An isoleucine on a strand of the bacterial ribonuclease P protein component lay at the heart of this site, where both helices of a 68-residue minibinder met it. All structures and binding outcomes described here were predicted by computation, and none was measured.

Target sequence: MDNDLYLKISSSTKQTFNHANKLIQKNLRVLYMDNGLSHSRIAIQISKKAVKLAVTRNRIRRTIRESFRSILTELPPYDMLVLITSKISSEKHEISDILMQEWILSIKSLQQYQS

Starting binder: SEFEEEVAAYIQSLKMKADLIAYAYNEGDAELLRMAVNFFFALVESLVKYIRREVRKALGLEPDEDDQ

Folding the sequences together gives this model.
Amino acid sequence: MDNDLYLKISSSTKQTFNHANKLIQKNLRVLYMDNGLSHSRIAIQISKKAVKLAVTRNRIRRTIRESFRSILTELPPYDMLVLITSKISSEKHEISDILMQEWILSIKSLQQYQS
Amino acid sequence: SEFEEEVAAYIQSLKMKADLIAYAYNEGDAELLRMAVNFFFALVESLVKYIRREVRKALGLEPDEDDQ
């Protein structure tokens, strides 16, 4: 059951998202689509271009996953791919906070934009 | 085209942020309203930079530093 929450990132996963809806923020994008299940699933891709240090990328992934788990019942059942792939001009110590704010805004928008 | 698809995605994202702004305004949620408005303007700036970069490429012009 815990493994049902996370999608693996692969070339086939990215092709699945080619026609997904896009929610664009300054530093992240959420690709999302209906999955026909009872709950959302998530994959997170963070490039070295966007966040240089592996320890920082892992912290960001963990923080977003914790947030996702805490709001699972508040989301429509989407498969989501979170992309953080562009250089972030903010200072290094601010990057996690900025990305969390953009993630929260994304979630709030998806909650309001239900069909 | 890739340009057309990208602009459409920006416009859709701006529409969703505008809806969130209206929601926060109507709910009296000052924190959400402030945050949504700030990020709305940041996204507008991003769209302007994207269009400028793509148009300059199409015209054979030198890239700006802001394209980074």

That isoleucine was target Ile24. The binder's first helix ran past it and on to a target helix bearing Lys108, Gln112 and Tyr113, while its second helix also met target Gln101 and Leu105. Each variant was made from, and compared with, the best design at that point, called the parent.

## Asp19 to asparagine

D19N neutralized a first-helix aspartate that had no lasting contact with the target. Given this substitution, the binder was predicted to bind about as well as the parent, which was retained. Asn19 hydrogen-bonded to the backbone of target Gln112 and lay against Tyr113, and binder Leu20 also reached Gln112, but these contacts brought no evident benefit.

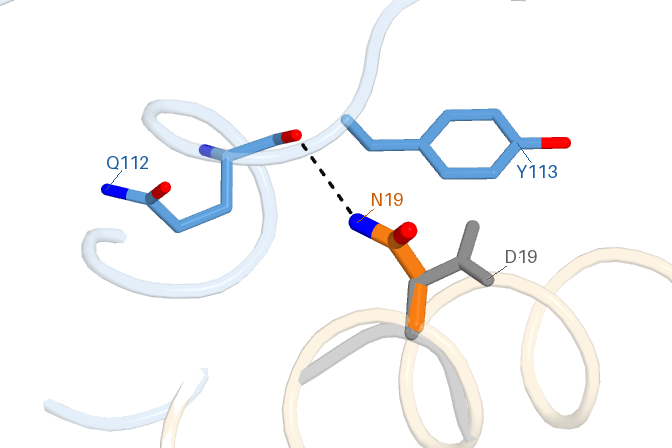
D19N is shown with the old side chain in gray, the new one in orange, and target Gln112 and Tyr113 in blue. Throughout, dashed lines are the polar contacts of just the one model drawn; some don't hold up in repeat predictions, and the text doesn't count them.

## Met16 to aspartate

M16D replaced a first-helix methionine nestled among target Leu23, Ser109 and Tyr113. With it in place, the binder fell far below the parent in predicted binding. No reliable bound arrangement emerged, probably because a short, charged side chain was costly to bury in this largely nonpolar hollow.

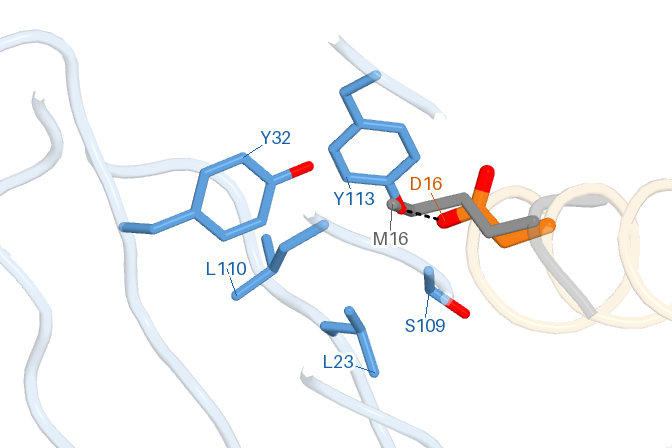
M16D is shown among target Leu23, Tyr32, Ser109, Leu110 and Tyr113.

## Ala9 to lysine

A9K lengthened a first-helix residue that rested against target Lys22 and Ile24. Introducing it sharply lowered predicted affinity, and the binder could not be placed with confidence. Lysine may have crowded this close approach while bringing positive charge near target Lys22 and Arg29.

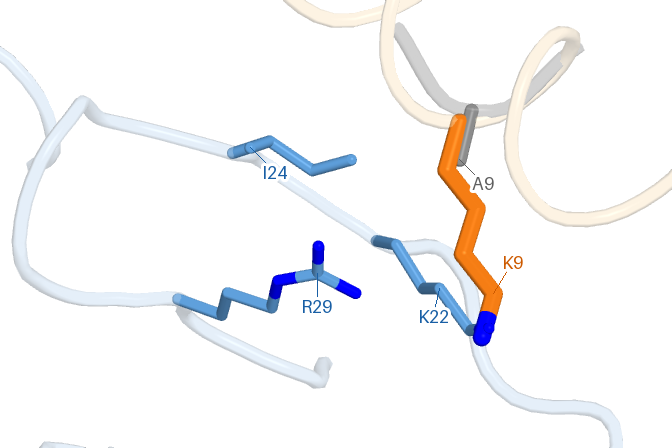
A9K is laid onto the parent's pose beside target Lys22, Ile24 and Arg29.

## Leu20 to valine

L20V shortened a first-helix leucine that leaned on target Lys108. Following the substitution, the modelled complex showed impaired binding, although Val20 touched target Ser109 and Gln112 as well as Lys108. Valine branches close to the backbone and suits helices less well than leucine, which may have outweighed the added contacts.

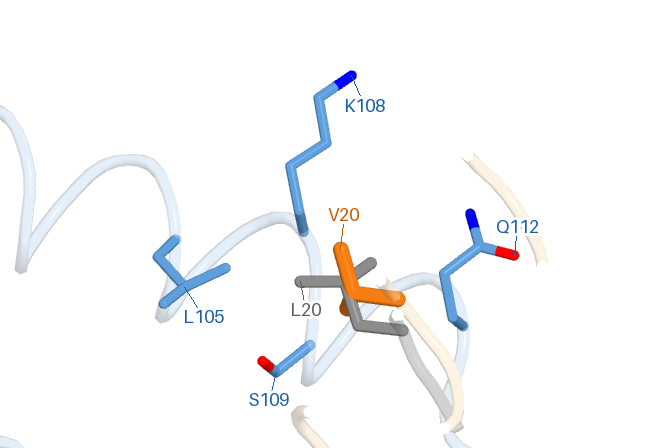
L20V is shown with target Leu105, Lys108, Ser109 and Gln112.

## Glu6 to leucine

E6L removed the first-helix carboxylate that formed a salt bridge with target Arg29. The resulting binder was expected to bind worse than the parent. Leu6 only grazed target Ile24 and Arg29, apparently offering too little nonpolar contact to replace the charge pair.

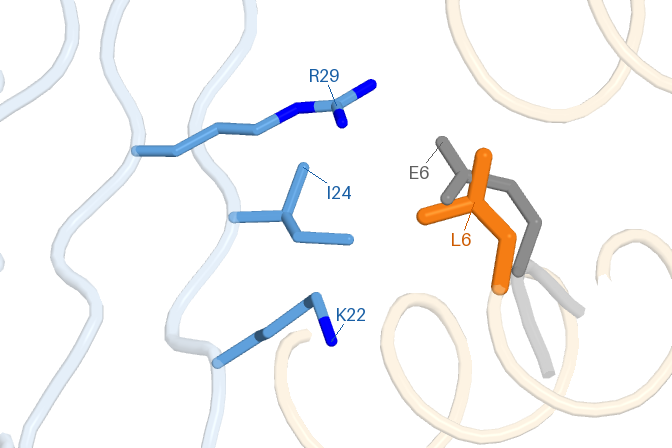
E6L is shown near target Lys22, Ile24 and Arg29.

## Met16 to leucine

M16L put a branched hydrophobic residue where methionine had touched target Leu23, Ser109 and Tyr113. With leucine there, the binder underperformed the parent in the prediction. Leu16 kept target Leu23 and Tyr113 but lost Ser109, suggesting that methionine's reach and flexibility mattered along with its hydrophobicity.

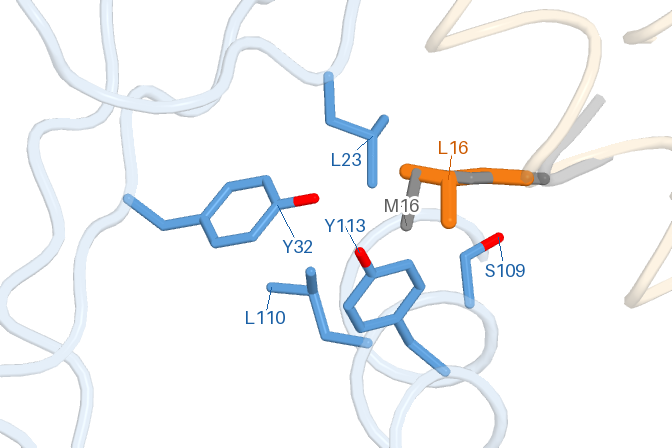
M16L is shown among target Leu23, Tyr32, Ser109, Leu110 and Tyr113.

## Leu32 to aspartate

L32D placed an acid early in the second helix, where leucine had brushed target Leu105 and Lys108. The substitution lowered computed affinity and left the binding mode uncertain. Any attraction to target Lys108 was perhaps outweighed by the loss of nonpolar cover near Leu105, or by aspartate's poor helix propensity.

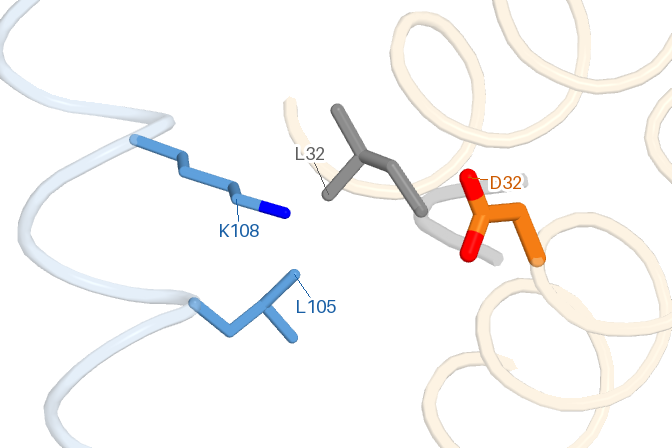
L32D is shown beside target Leu105 and Lys108.

## Ala36 to aspartate

A36D changed a second-helix alanine that lay just within reach of target Leu105. The complex then showed weaker predicted binding. Asp36 still only skimmed that leucine, while binder Met35 lost its contacts with target Gln101 and Leu105. A larger, charged residue may have unsettled the neighboring packing.

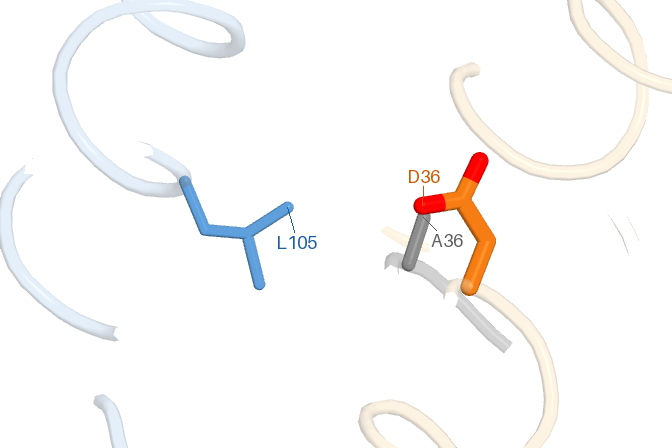
A36D is shown next to target Leu105.

## Leu20 to phenylalanine

L20F put an aromatic ring in place of the leucine against target Lys108. Given this substitution, the binder was predicted to bind worse, and it found no well-defined position. The ring may have been too bulky. Taken with valine, this suggested a preference for leucine's particular size and shape.

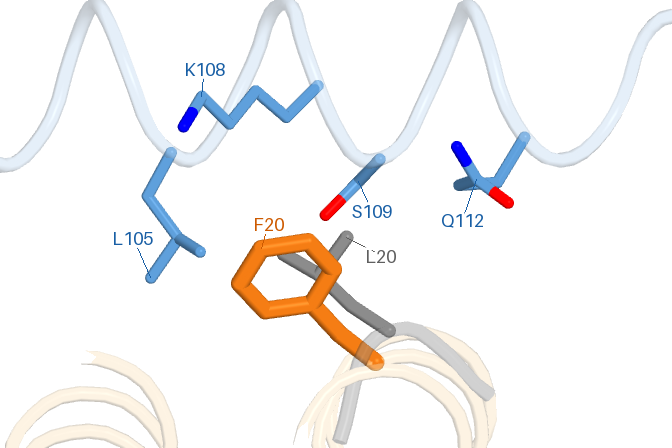
L20F is shown with target Leu105, Lys108, Ser109 and Gln112.

## Tyr10 to histidine

Y10H gave a smaller ring to the first-helix position resting on target Ile24. With it in place, the binder outperformed the parent in predicted binding and became the new parent. His10 lay against the same isoleucine, so the contacts did not explain the gain.

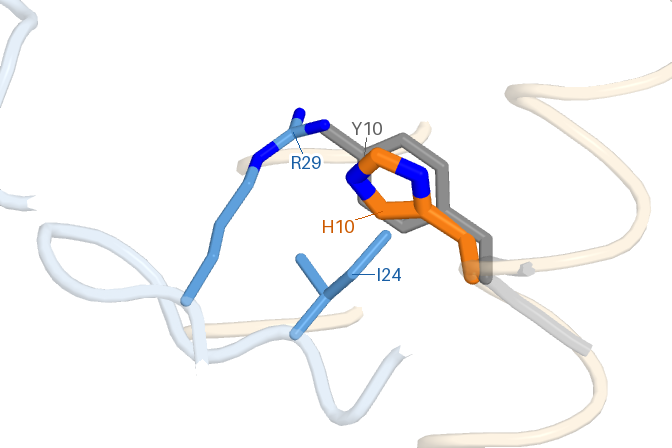
Y10H is shown near target Ile24 and Arg29.

## Ala36 to methionine

A36M put a long nonpolar side chain where alanine had lightly touched target Leu105. Introducing it greatly reduced predicted affinity, and no dependable complex was obtained. Since both an acidic and a hydrophobic replacement fared poorly, limited room seemed the likeliest constraint.

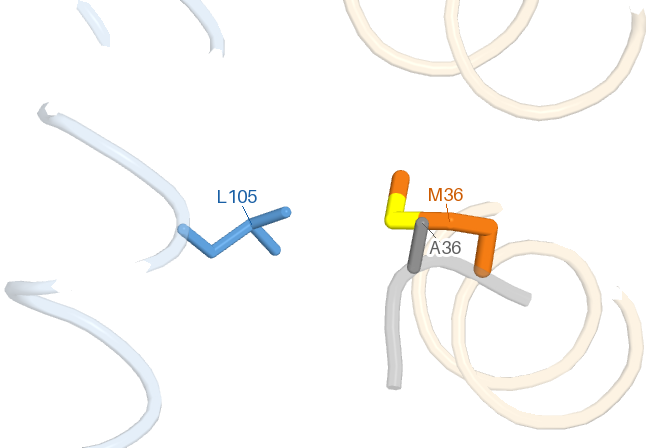
A36M is shown next to target Leu105.

## Met35 to glutamine

M35Q placed a polar amide on the second helix, where methionine had lain across target Gln101, Ile104 and Leu105. Following it, the modelled complex showed impaired binding. Gln35 retained only Leu105, and binder Leu43 lost target Gln25. Binder Ser13 gained a hydrogen bond to the backbone of target Lys22, and binder Leu32 settled against target Lys108, but these apparently did not repay the lost packing.

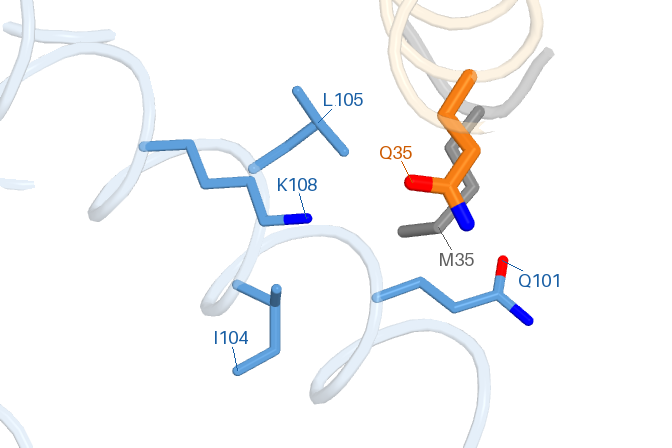
M35Q is shown with target Gln101, Ile104, Leu105 and Lys108.

## Positions 10, 35 and 39 together

This variant combined H10Y, M35Q and F39A. In the parent, His10 touched target Ile24, Met35 touched target Gln101, Ile104 and Leu105, and Phe39, a turn further along the second helix, covered target Gln101, Glu102 and Leu105. Given all three substitutions, the binder was predicted to bind better, and the set was carried forward.

Tyr10 still met target Ile24, Gln35 kept only target Leu105, and Ala39 grazed target Gln25 and Leu105. Binder Ser13 and Lys17 gained hydrogen bonds to the backbones of target Lys22 and Ile24, respectively, and binder Leu32 met target Lys108. Binder Ala9, Leu20 and Leu43 lost contact with target Ile24, Leu105 and Gln25, respectively.

A less bulky second helix may have let the first sit better along the target strand. F39A was never tested alone, so the gain belonged to the combination, even though Tyr10 and Gln35 had each been the less favored choice in isolation.

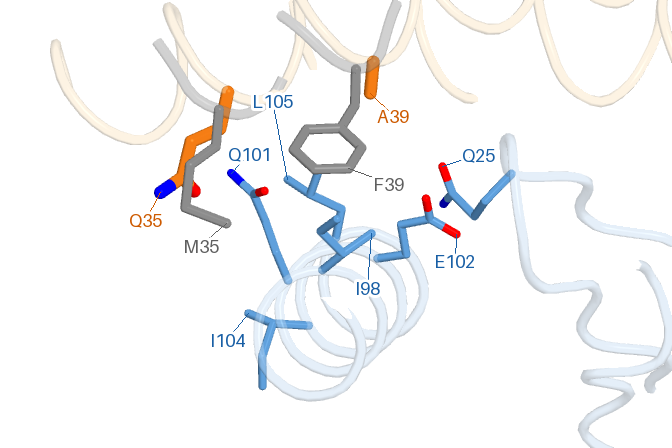
M35Q and F39A are shown with target Gln25, Ile98, Gln101, Glu102, Ile104 and Leu105.

## Lys17 to glutamine

K17Q replaced a first-helix lysine that hydrogen-bonded to target Gln25 and the backbone of Ile24. With glutamine in place, the binder roughly matched the parent in predicted binding, and the lysine stayed. Gln17 only brushed target Gln25 and Ser109, while binder Ala42 gained contact with target Lys26. The lost bonds may have been worth little, or the new contact may have offset them.

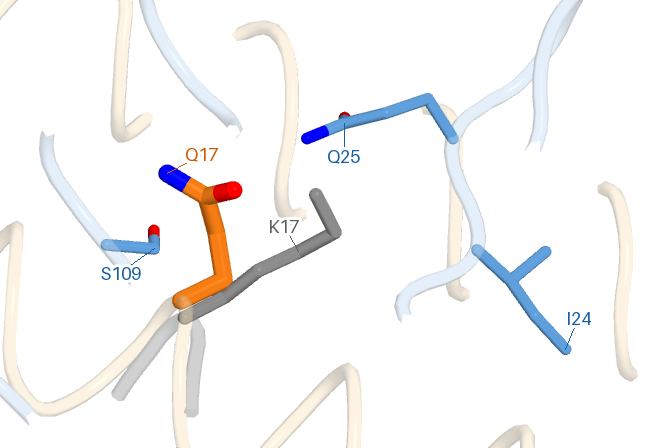
K17Q is shown near target Ile24, Gln25 and Ser109.

## Leu61 to glycine

L61G removed a side chain in the binder's C-terminal loop that made no persistent target contact. Introducing it raised predicted affinity, and this variant became the parent. Gly61 likewise stayed off the target, and binder Lys17 lost its hydrogen bond to the backbone of target Ile24, so the contacts offered no explanation. Glycine often helps terminate a helix, which may have suited the binder's own fold.

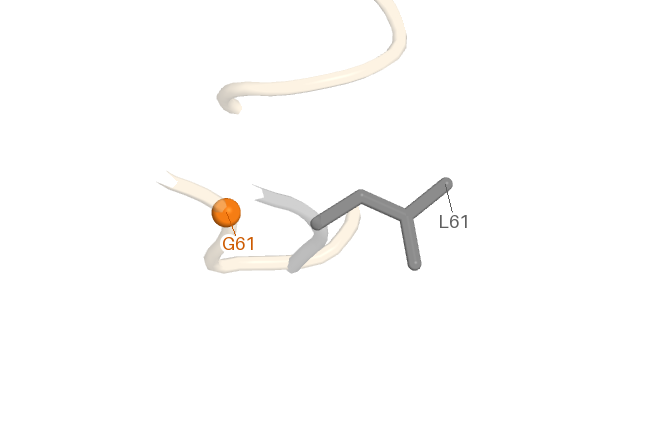
L61G is shown with no target residue close enough to be drawn.

## Ala39 to valine

A39V enlarged the second-helix alanine that lightly touched target Gln25 and Leu105. Afterward, the complex showed severely impaired binding in the prediction. Val39 sat against target Leu105, binder Gln12 hydrogen-bonded to target Tyr113, and binder Met16 gained target Ser109, while binder Ser13 lost target Leu23. Size alone was an unlikely cause, since earlier parents had accommodated phenylalanine. Valine's branching may have strained the helix or shifted its seating.

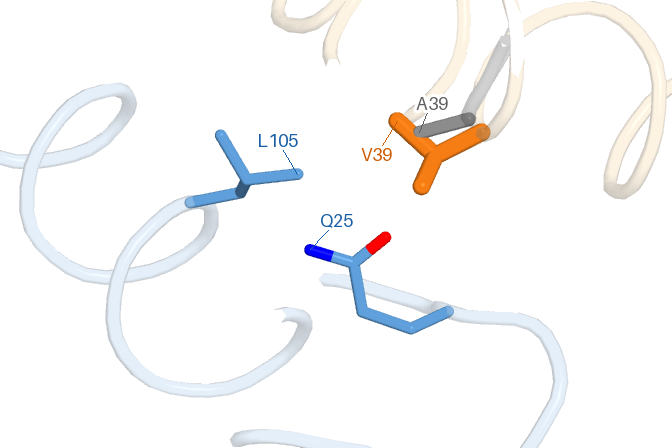
A39V is shown with target Gln25 and Leu105.

## Glu6 to glutamine

E6Q removed the charge but kept the approximate shape of the glutamate paired with target Arg29. Given this substitution, the binder was expected to bind far worse. Gln6 made only glancing contact with target Lys22 and Arg29, although binder Lys17 regained its bond to the backbone of target Ile24. Together with E6L, this pointed to the negative charge as the useful feature.

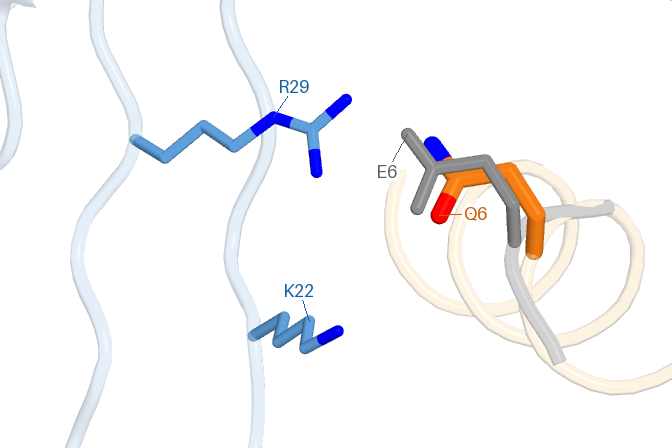
E6Q is shown beside target Lys22 and Arg29.

## Leu43 to lysine

L43K put a charge where a second-helix leucine rested on target Ile24. With it in place, the binder trailed the parent by a wide margin in predicted binding and had no trustworthy placement. Lysine probably disrupted the nonpolar cover over that isoleucine, on a target surface already rich in positive charge.

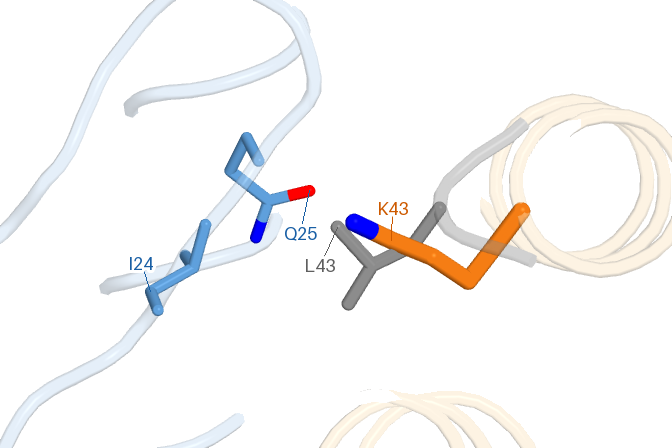
L43K is shown near target Ile24 and Gln25.

## The resulting design and the site's preferences

The best design carried M35Q, F39A and L61G, with position 10 returned to tyrosine. It was predicted to bind far better than the starting binder, and its interface was modelled with confidence.

Final binder: SEFEEEVAAYIQSLKMKADLIAYAYNEGDAELLRQAVNAFFALVESLVKYIRREVRKALGGEPDEDDQ

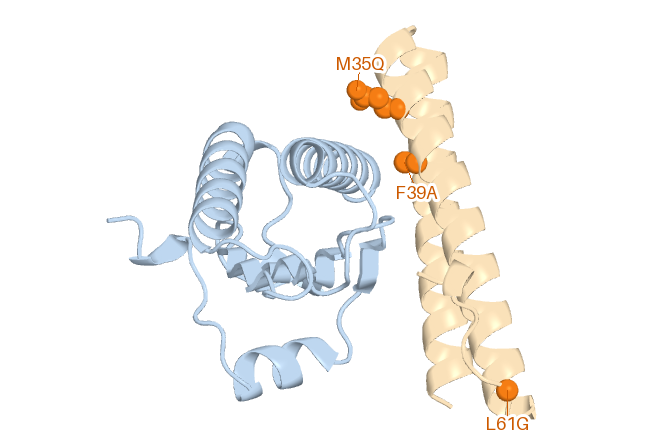
The final complex is shown with the target in pale blue, the binder in pale orange, and side chains that differ from the start as orange spheres.

Along the target strands, the predictions favored an acid at binder position 6 facing target Arg29, a small residue at 9 beside target Lys22, and a ring at 10 with leucine at 43 over target Ile24. Binder Ser13 hydrogen-bonded to the strand backbone but was never varied. Toward the target helix, they favored methionine at 16 between target Leu23 and Tyr113, and leucines at 20 and 32 against target Lys108.

Near target Leu105, alanine was preferred at binder position 36, while Gln35 and Ala39 were favored as part of a combination. Away from the interface, glycine was preferred at 61, and positions 17 and 19 each tolerated a neutral amide. The predictions argued against neutralizing Glu6, placing aspartate at 16, 32 or 36 or lysine at 9 or 43, enlarging Ala36, reshaping Met16 or Leu20, and putting valine at 39.